# Side-chain changes in a nanobody against a probable bacterial Fe(2+)-trafficking protein

The target is a probable Fe(2+)-trafficking protein from bacteria: MARMVHCVKLGREAEGLEKPPLKGEVGKRIFENVSKDAWRMWLEHSKMLINEYRLDLISEAGQRIWMTELDKYFFSGGTEAAQPPPDYVAPKDKQE

The starting nanobody, numbered sequentially along its chain, is: EVQLVESGGGLVQAGGSLRLSCVASGITYGLFNMAWYRQPPGNERDWVATIFLSDTWYADSVKGRFTVSRDNAKNTLYLQMNSLEPEDTATYYCWDELDDIWGQGTLVTVSS

Predicted structure:
């Protein structure tokens, strides 16, 4: 029997994730409140953010932006569009 | 288009070690949200280890014995498997969570 959660993004009961997708309190919060479908929606959305901001997810600054946007996507409601912190420097794009 | 190819599997005696590789092509995001799964013969695919952003974590059954790592310069994900047990016998798969793409698998057989 699939595990069900009340998905904060979908506003209804839906199949939850099989395990927390991240370590720590953020992962637990997602596990308890976000459905499998909503998590996939976030992952697709996050690919657009990675491209738009040219996020370097190896860097701490890039990871911080990704995590901030995750929190906004599920838990903050309709805040302003995400922006990088003032000290974030995007990596140079490879020319193709 | 992302494609993943696992390698490094084979026959090894209990207590031995293997290192699996997962080479990615067509990657545009780097290997940030990646996982290893395994499918024992006649059983369902089980989660083994995850590397997500800067964090790694493991299933209880492999914790302390297996290490996941990546080399983004080579677009390669690794699974170092030490102290192998017969229960580790399975086909091992890498998974790219962002693209929802699986590799073809590489067979590991651990004999007693």
């Amino acid at each position: 029997m699939a595990r069900m959660v009340h998905c904060v993004k979908l506003g209804r009961e839906a199949e939850g994730l099989e395990k927390p997708p991240l370590k720590g309190e953020v992962g637990k919060r997602i596990f308890e409140n976000v459905s499998k479908d909503a998590w996939r929606m976030w992952l697709e959305h996050s690919k657009m953010l990675i491209n738009e901001y040219r996020l370097d997810l190896i860097s701490e600054a890039g990871q911080r932006i990704w995590m901030t946007e995750l929190d906004k996507y599920f838990f903050s409601g309709g805040t302003e569009a995400a922006q990088p912190p003032p000290d974030y420097v995007a990596p140079k794009d490879k020319q193709e | 288009e992302v494609q993943l190819v696992e390698s490094g599997g084979g026959l090894v005696q209990a207590g031995g070690s293997l290192r699996l590789s997962c080479v990615a092509s067509g990657i545009t995001y780097g290997l940030f949200n990646m996982a290893w799964y395994r499918q024992p013969p006649g059983n369902e695919r089980d989660w083994v280890a995850t590397i997500f952003l800067s964090d790694t974590w493991y299933a209880d059954s492999v914790k302390g014995r297996f290490t996941v790592s990546r080399d983004n310069a080579k677009n390669t994900l690794y699974l170092q498997m030490n102290s192998l047990e017969p229960e580790d016998t399975a086909t091992y798969y890498c998974w790219d969570e962002l693209d929802d793409i699986w590799g073809q698998g590489t067979l590991v057989t651990v004999s007693s």

All structures and outcomes here are computed predictions, and none has been tested in the lab.

## 1. D55Y

D55, in the binder's CDR2, lies against the target's K23. Replacing it with tyrosine is expected to hurt badly. The variant has no reliable bound pose, so its contacts can't be read. A small acid suits a neighboring lysine, and tyrosine probably loses that advantage while adding bulk.

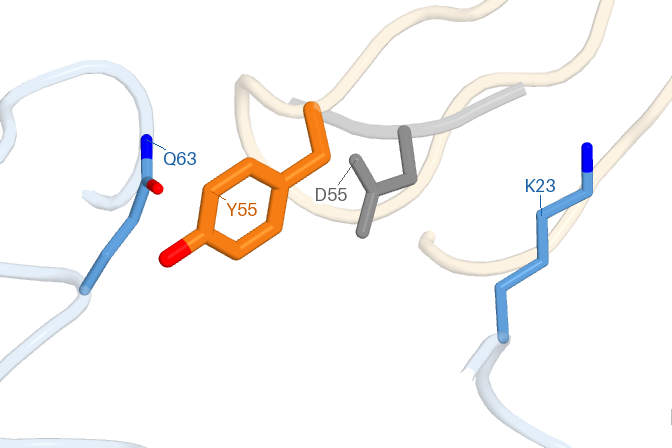
D55Y near the target's K23 and Q63, with the old side chain in gray, the new one in orange and target residues in blue. Throughout, dashed lines are the polar contacts of just the one model drawn; the text counts only contacts that most of the models share.

## 2. T50L

The binder's T50, also in CDR2, only grazes the target's K19. With leucine here, predicted affinity is lower, and the complex has no dependable arrangement. So slight a contact explains little, though the longer side chain may crowd its neighbors in the binder.

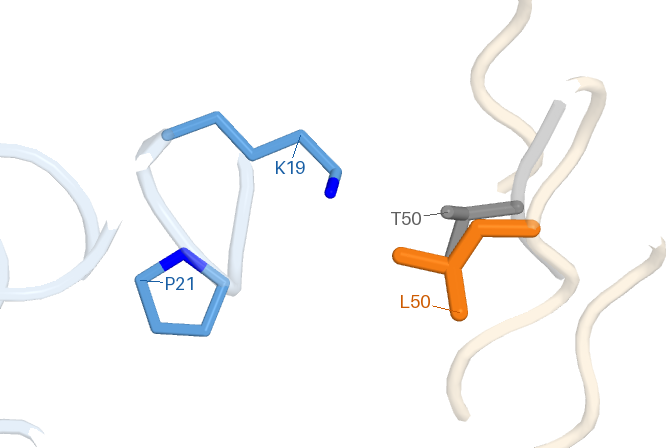
T50L with the target's K19 and P21.

## 3. S54F

S54 in CDR2 has no consistent contact with the target in the starting design. Changing it to phenylalanine is expected to hurt. No convincing pose emerges, perhaps because a large nonpolar ring fits poorly beside the target's polar Q63.

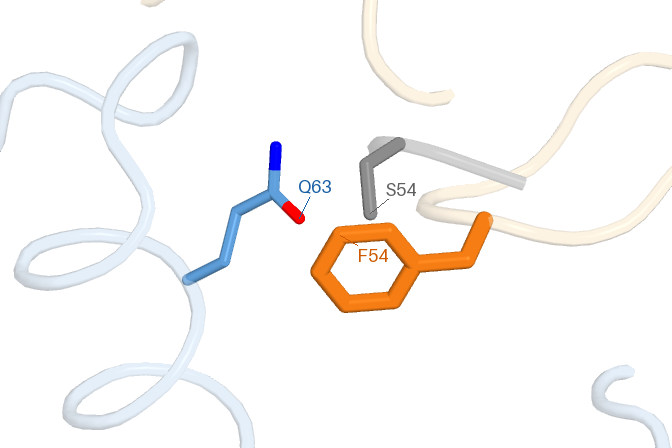
S54F beside the target's Q63.

## 4. L98E

In CDR3, L98 rests against the target's helical residues L43 and K47, and its backbone hydrogen bonds to K47. Glutamate gives a lower predicted affinity, and the binder's placement becomes uncertain. An acid might seem a good partner for K47, but this position probably needs a hydrophobic group to cover L43 and the carbon stretch of the lysine.

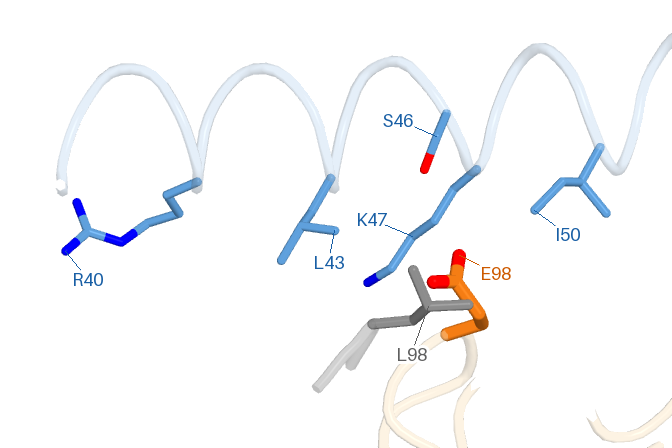
L98E with the target's R40, L43, S46, K47 and I50.

## 5. W57K

The binder's W57, in CDR2, lies along a target loop, touching P21, L22 and K23. Predicted affinity is much lower with lysine, and no pose can be trusted. A likely cause is charge repulsion, since the target already has K19 and K23 on this loop.

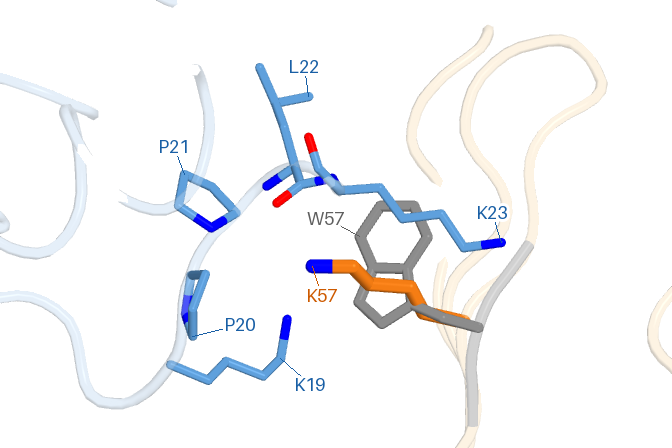
W57K, overlaid on the earlier design's pose, with the target's K19 through K23.

## 6. F52P

F52 in CDR2 contacts the target's L22 and W66. Proline leaves predicted affinity about the same. It makes no lasting contact itself, while the binder's W57 picks up the target's P20. Either the ring contributes little or the new contact makes up for it. The starting design remains the best so far.

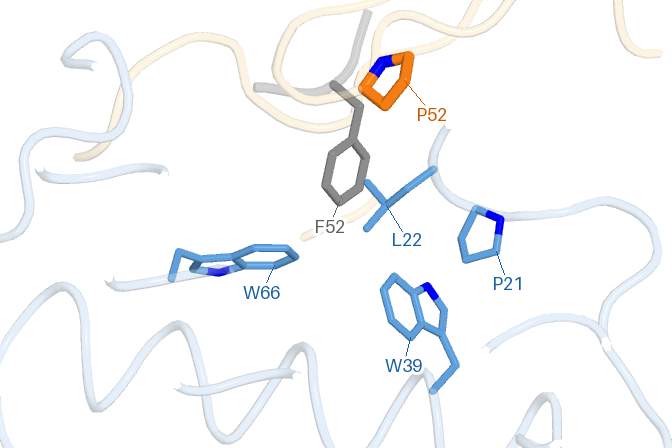
F52P with the target's P21, L22, W39 and W66.

## 7. N33F

N33, in CDR1, only brushes the target's L43 and W66. Putting phenylalanine here is expected to help a great deal, and this variant becomes the best design so far.

The new ring packs against the target's L57 and W66. It likely fills a hydrophobic space that the small, polar asparagine leaves mostly empty. That appears to outweigh what is lost elsewhere: the binder's framework residue N72 leaves the target's I58, and the backbone of L98 gives up its hydrogen bond to the target's K47.

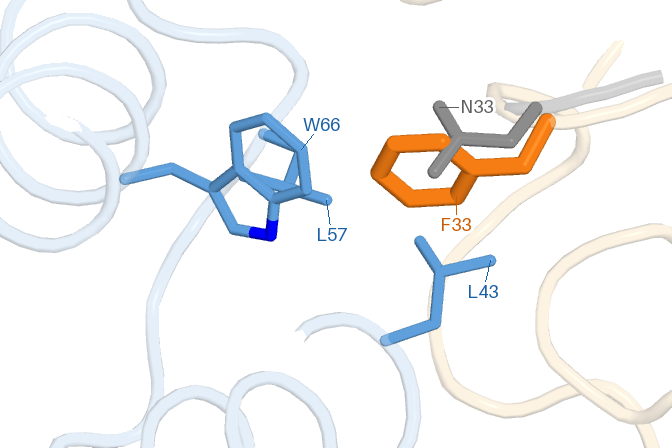
N33F with the target's L43, L57 and W66.

## 8. L98V

In the design that now carries F33, the binder's L98 touches the target's L43 and K47 and makes a backbone hydrogen bond to R40. Shortening it to valine is expected to hurt. The hydrogen bond and the K47 contact survive, but L43 is out of reach. Together with L98E, this suggests that the position needs both hydrophobic character and the length of leucine.

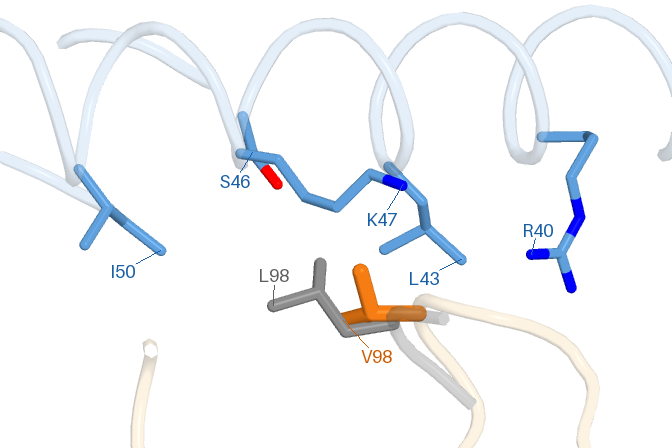
L98V with the target's R40, L43, S46, K47 and I50.

## 9. Y29S

Y29 in CDR1 lies against K47 and I50 on a target helix. Predicted affinity is lower with serine, which has no stable contact with the target. The binder's F33 also moves from the target's L57 and W66 to W39 and L43, and F52 loses its contact with the target's W39. The tyrosine may therefore help position the rest of the binder as well as covering the helix.

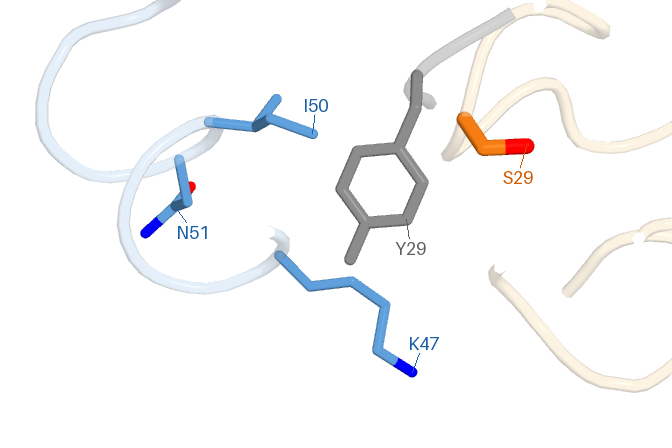
Y29S with the target's K47, I50 and N51.

## 10. F33P

This change puts proline in place of the binder's F33, which sits against the target's L57 and W66. It is expected to hurt severely.

Proline makes no consistent contact. The binder's F32 loses the target's I58, its L53 loses M67, and its L98 loses the backbone bond to R40, although its N72 returns to I58. Beyond removing the aromatic ring, proline may distort the CDR1 backbone.

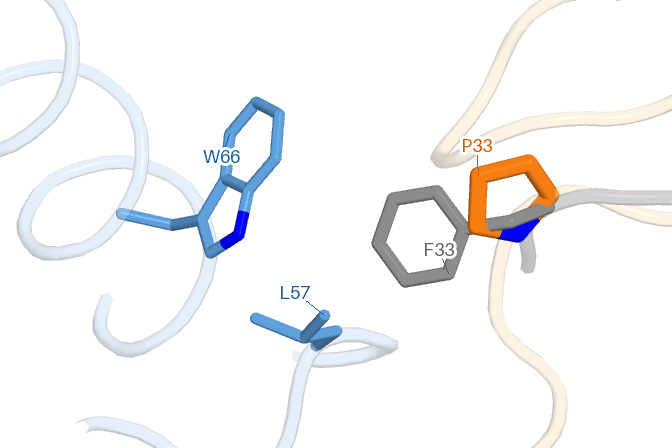
F33P with the target's L57 and W66.

## 11. F52W

In the best design so far, the binder's F52 touches the target's L22, W39 and W66. Enlarging it to tryptophan makes predicted affinity far lower. Tryptophan reaches the same residues, but the neighboring binder residue L53 comes off the target's W66. That loss alone hardly explains so large an effect. Since the smaller proline is tolerated in the starting design, crowding is a reasonable guess.

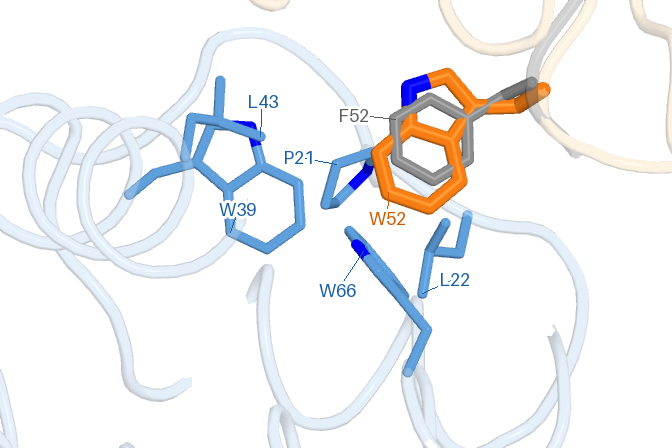
F52W with the target's P21, L22, W39, L43 and W66.

## 12. F33L

Here the binder's F33 trades the ring that meets the target's L57 and W66 for a leucine side chain. The change is expected to hurt.

Leucine holds no steady contact, and its neighbors rearrange. The binder's F32 loses the target's I58 and gains W66, its F52 loses W39 and gains M67, and its L53 loses W66. Hydrophobicity alone seems insufficient here, and the length and flat face of phenylalanine probably matter.

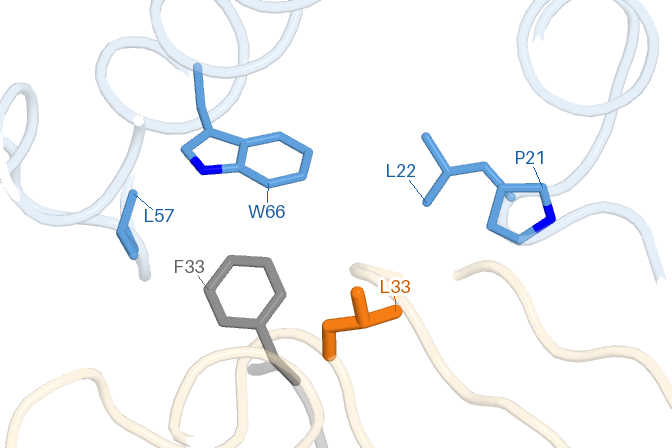
F33L with the target's P21, L22, L57 and W66.

## 13. T28E

T28 in CDR1 has no regular partner on the target. With glutamate, predicted affinity is lower.

The glutamate just skims the target's N51, and the binder's Y29 gains a hydrogen bond to that residue. However, the binder's F33 moves from the target's L57 and W66 to L22 and W39, and F32 lets go of the target's I58. A small polar gain at the edge seems to come at the cost of hydrophobic packing across CDR1.

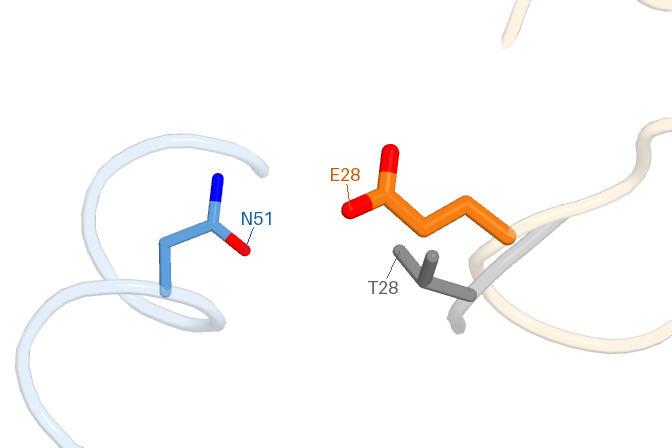
T28E beside the target's N51.

## 14. Y29V

Valine takes the place of the binder's Y29, which covers the target's K47 and I50. This is expected to hurt greatly, and the variant settles into no reliable pose. A short, branched side chain probably cannot span the surface that the ring does.

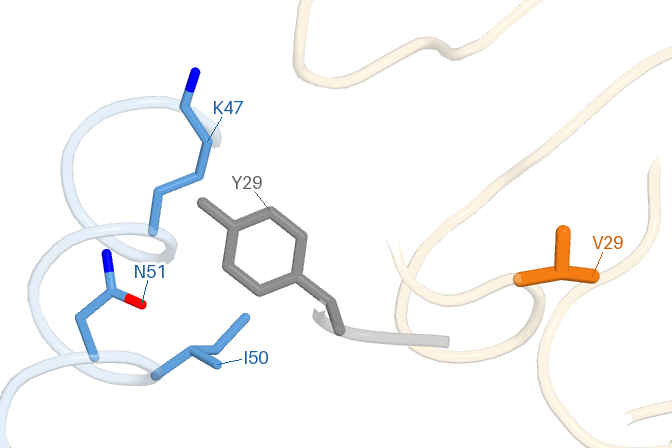
Y29V, overlaid on the earlier design's pose, with the target's K47, I50 and N51.

## 15. Y29L

Leucine offers a longer hydrophobic substitute for the same tyrosine against the target's K47 and I50. Predicted affinity is much lower, again without a trustworthy pose. Serine, valine and leucine all fall short, which points to a need for tyrosine's ring and perhaps its hydroxyl. The contacts don't explain why serine is the least damaging.

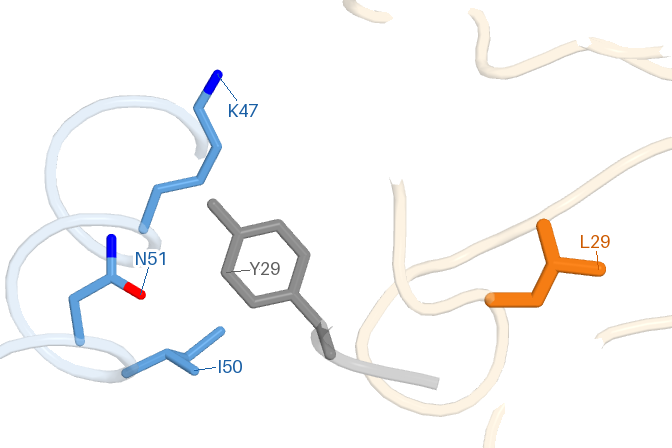
Y29L, overlaid on the earlier design's pose, with the target's K47, I50 and N51.

## 16. F52V

The binder's F52, in contact with the target's L22, W39 and W66, is cut down to valine. Predicted affinity hardly changes, and the best design so far keeps F52.

Valine retains only L22, and the binder's L53 loses the target's M67. Meanwhile, Y29 gains a hydrogen bond to the target's N51, and the L98 backbone gains one to K47. These may offset the lost packing. Position 52 appears to accept a smaller side chain much more readily than a larger one.

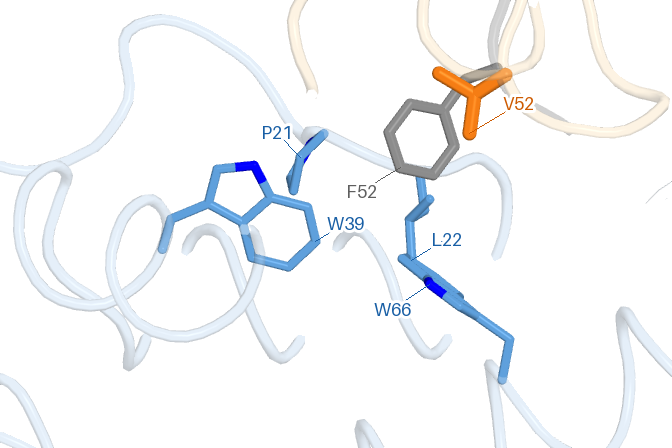
F52V with the target's P21, L22, W39 and W66.

## 17. W57D

Aspartate replaces the binder's W57, which runs along the target's P21, L22 and K23. The change is expected to help, and it joins N33F in the best design so far.

Aspartate touches only K23, and the binder's D55 loses its own contact with that lysine, so the contacts don't account for the gain. No salt bridge appears, but a negative charge may suit a loop bearing K19 and K23. That would fit the opposite result for lysine in the starting design. The bulky tryptophan may also be an imperfect fit.

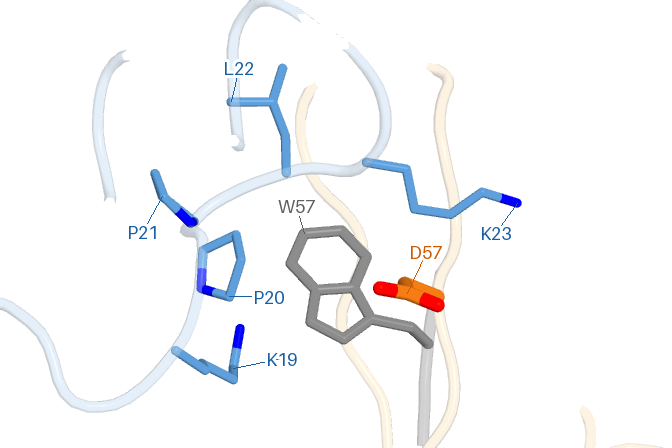
W57D with the target's K19 through K23.

## 18. S54N

In the best design so far, the binder's S54 hydrogen bonds to the target's Q63. Asparagine gives about the same predicted affinity, so serine stays. The new side chain makes a hydrogen bond to Q63 too. Given the earlier result for phenylalanine, a compact polar residue seems to be what suits this spot.

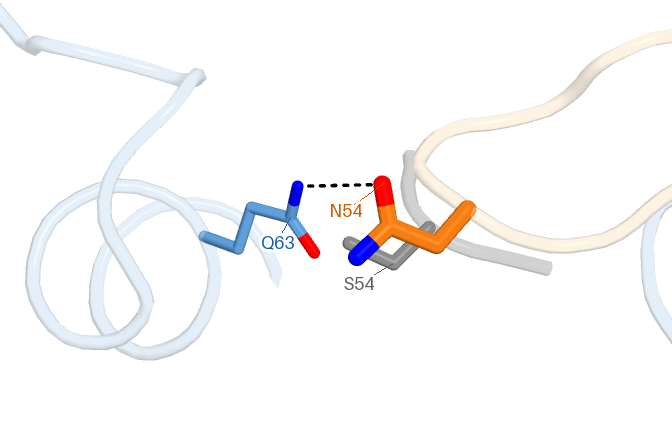
S54N beside the target's Q63.

## 19. D57M

The binder's D57, which touches only the target's K23, becomes methionine. Predicted affinity is higher, and the change is kept.

Methionine restores packing against the target's P21 and L22 while holding K23, and the binder's Y29 gains a hydrogen bond to the target's N51. A negative charge is evidently not required at position 57. Methionine reaches the same residues as tryptophan, and its slim, flexible side chain may follow the loop more comfortably, without the repulsion likely with lysine.

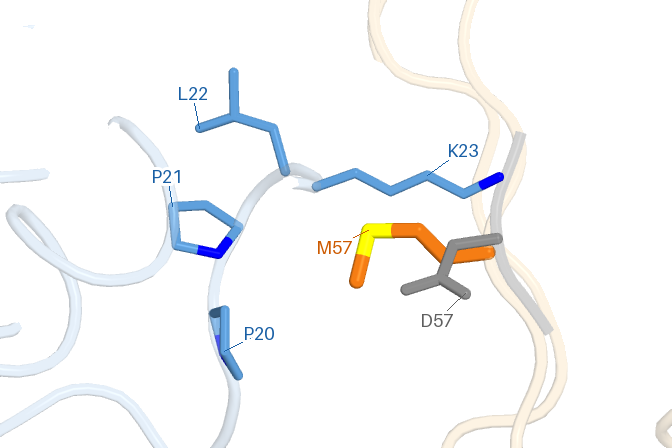
D57M with the target's P20, P21, L22 and K23.

## What this target wants from a binder

The best design overall carries N33F and W57M relative to the start. Its predicted affinity is far higher, and its interface is modelled with confidence.

Its sequence is: EVQLVESGGGLVQAGGSLRLSCVASGITYGLFFMAWYRQPPGNERDWVATIFLSDTMYADSVKGRFTVSRDNAKNTLYLQMNSLEPEDTATYYCWDELDDIWGQGTLVTVSS

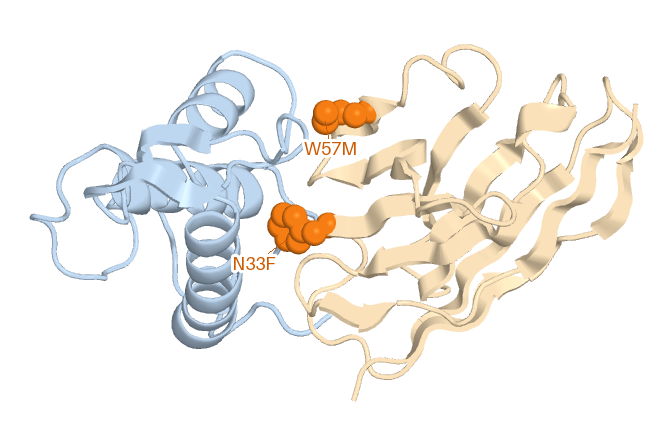
The final complex, with the target in pale blue, the binder in pale orange and the side chains that differ from the start as orange spheres.

The predictions favor aromatic rings in CDR1. Phenylalanine at binder position 33, against the target's L57 and W66, gives the largest gain. Tyrosine at position 29 covers the target's K47 and I50 and hydrogen bonds to N51. None of the aliphatic or small polar alternatives matches either ring.

In CDR2, they favor a flexible, uncharged side chain such as methionine at position 57, along the target's P21 to K23. Position 54 suits serine or asparagine facing the target's Q63, and aspartate is preferred to tyrosine at 55. Position 52 tolerates phenylalanine or the smaller valine and proline. In CDR3, leucine at 98 is favored for reaching both L43 and K47 on the target.

Other binder residues contribute contacts but are never varied, so their preferences are unknown. F32 and L53 flank the target's L57, and W47 meets the target's K19. The T56 backbone hydrogen bonds to the target's K23. In CDR3, E97 hydrogen bonds to the target's W39 and R40, D99 forms a salt bridge with its K47, and D100 rests against its R40.

The predictions argue against added bulk at binder positions 50, 52 and 55, a large ring at 54, lysine at 57, and glutamate at 28 or 98. They also disfavor changes that pull F33 away from the target's L57 and W66, even when a new hydrogen bond forms elsewhere.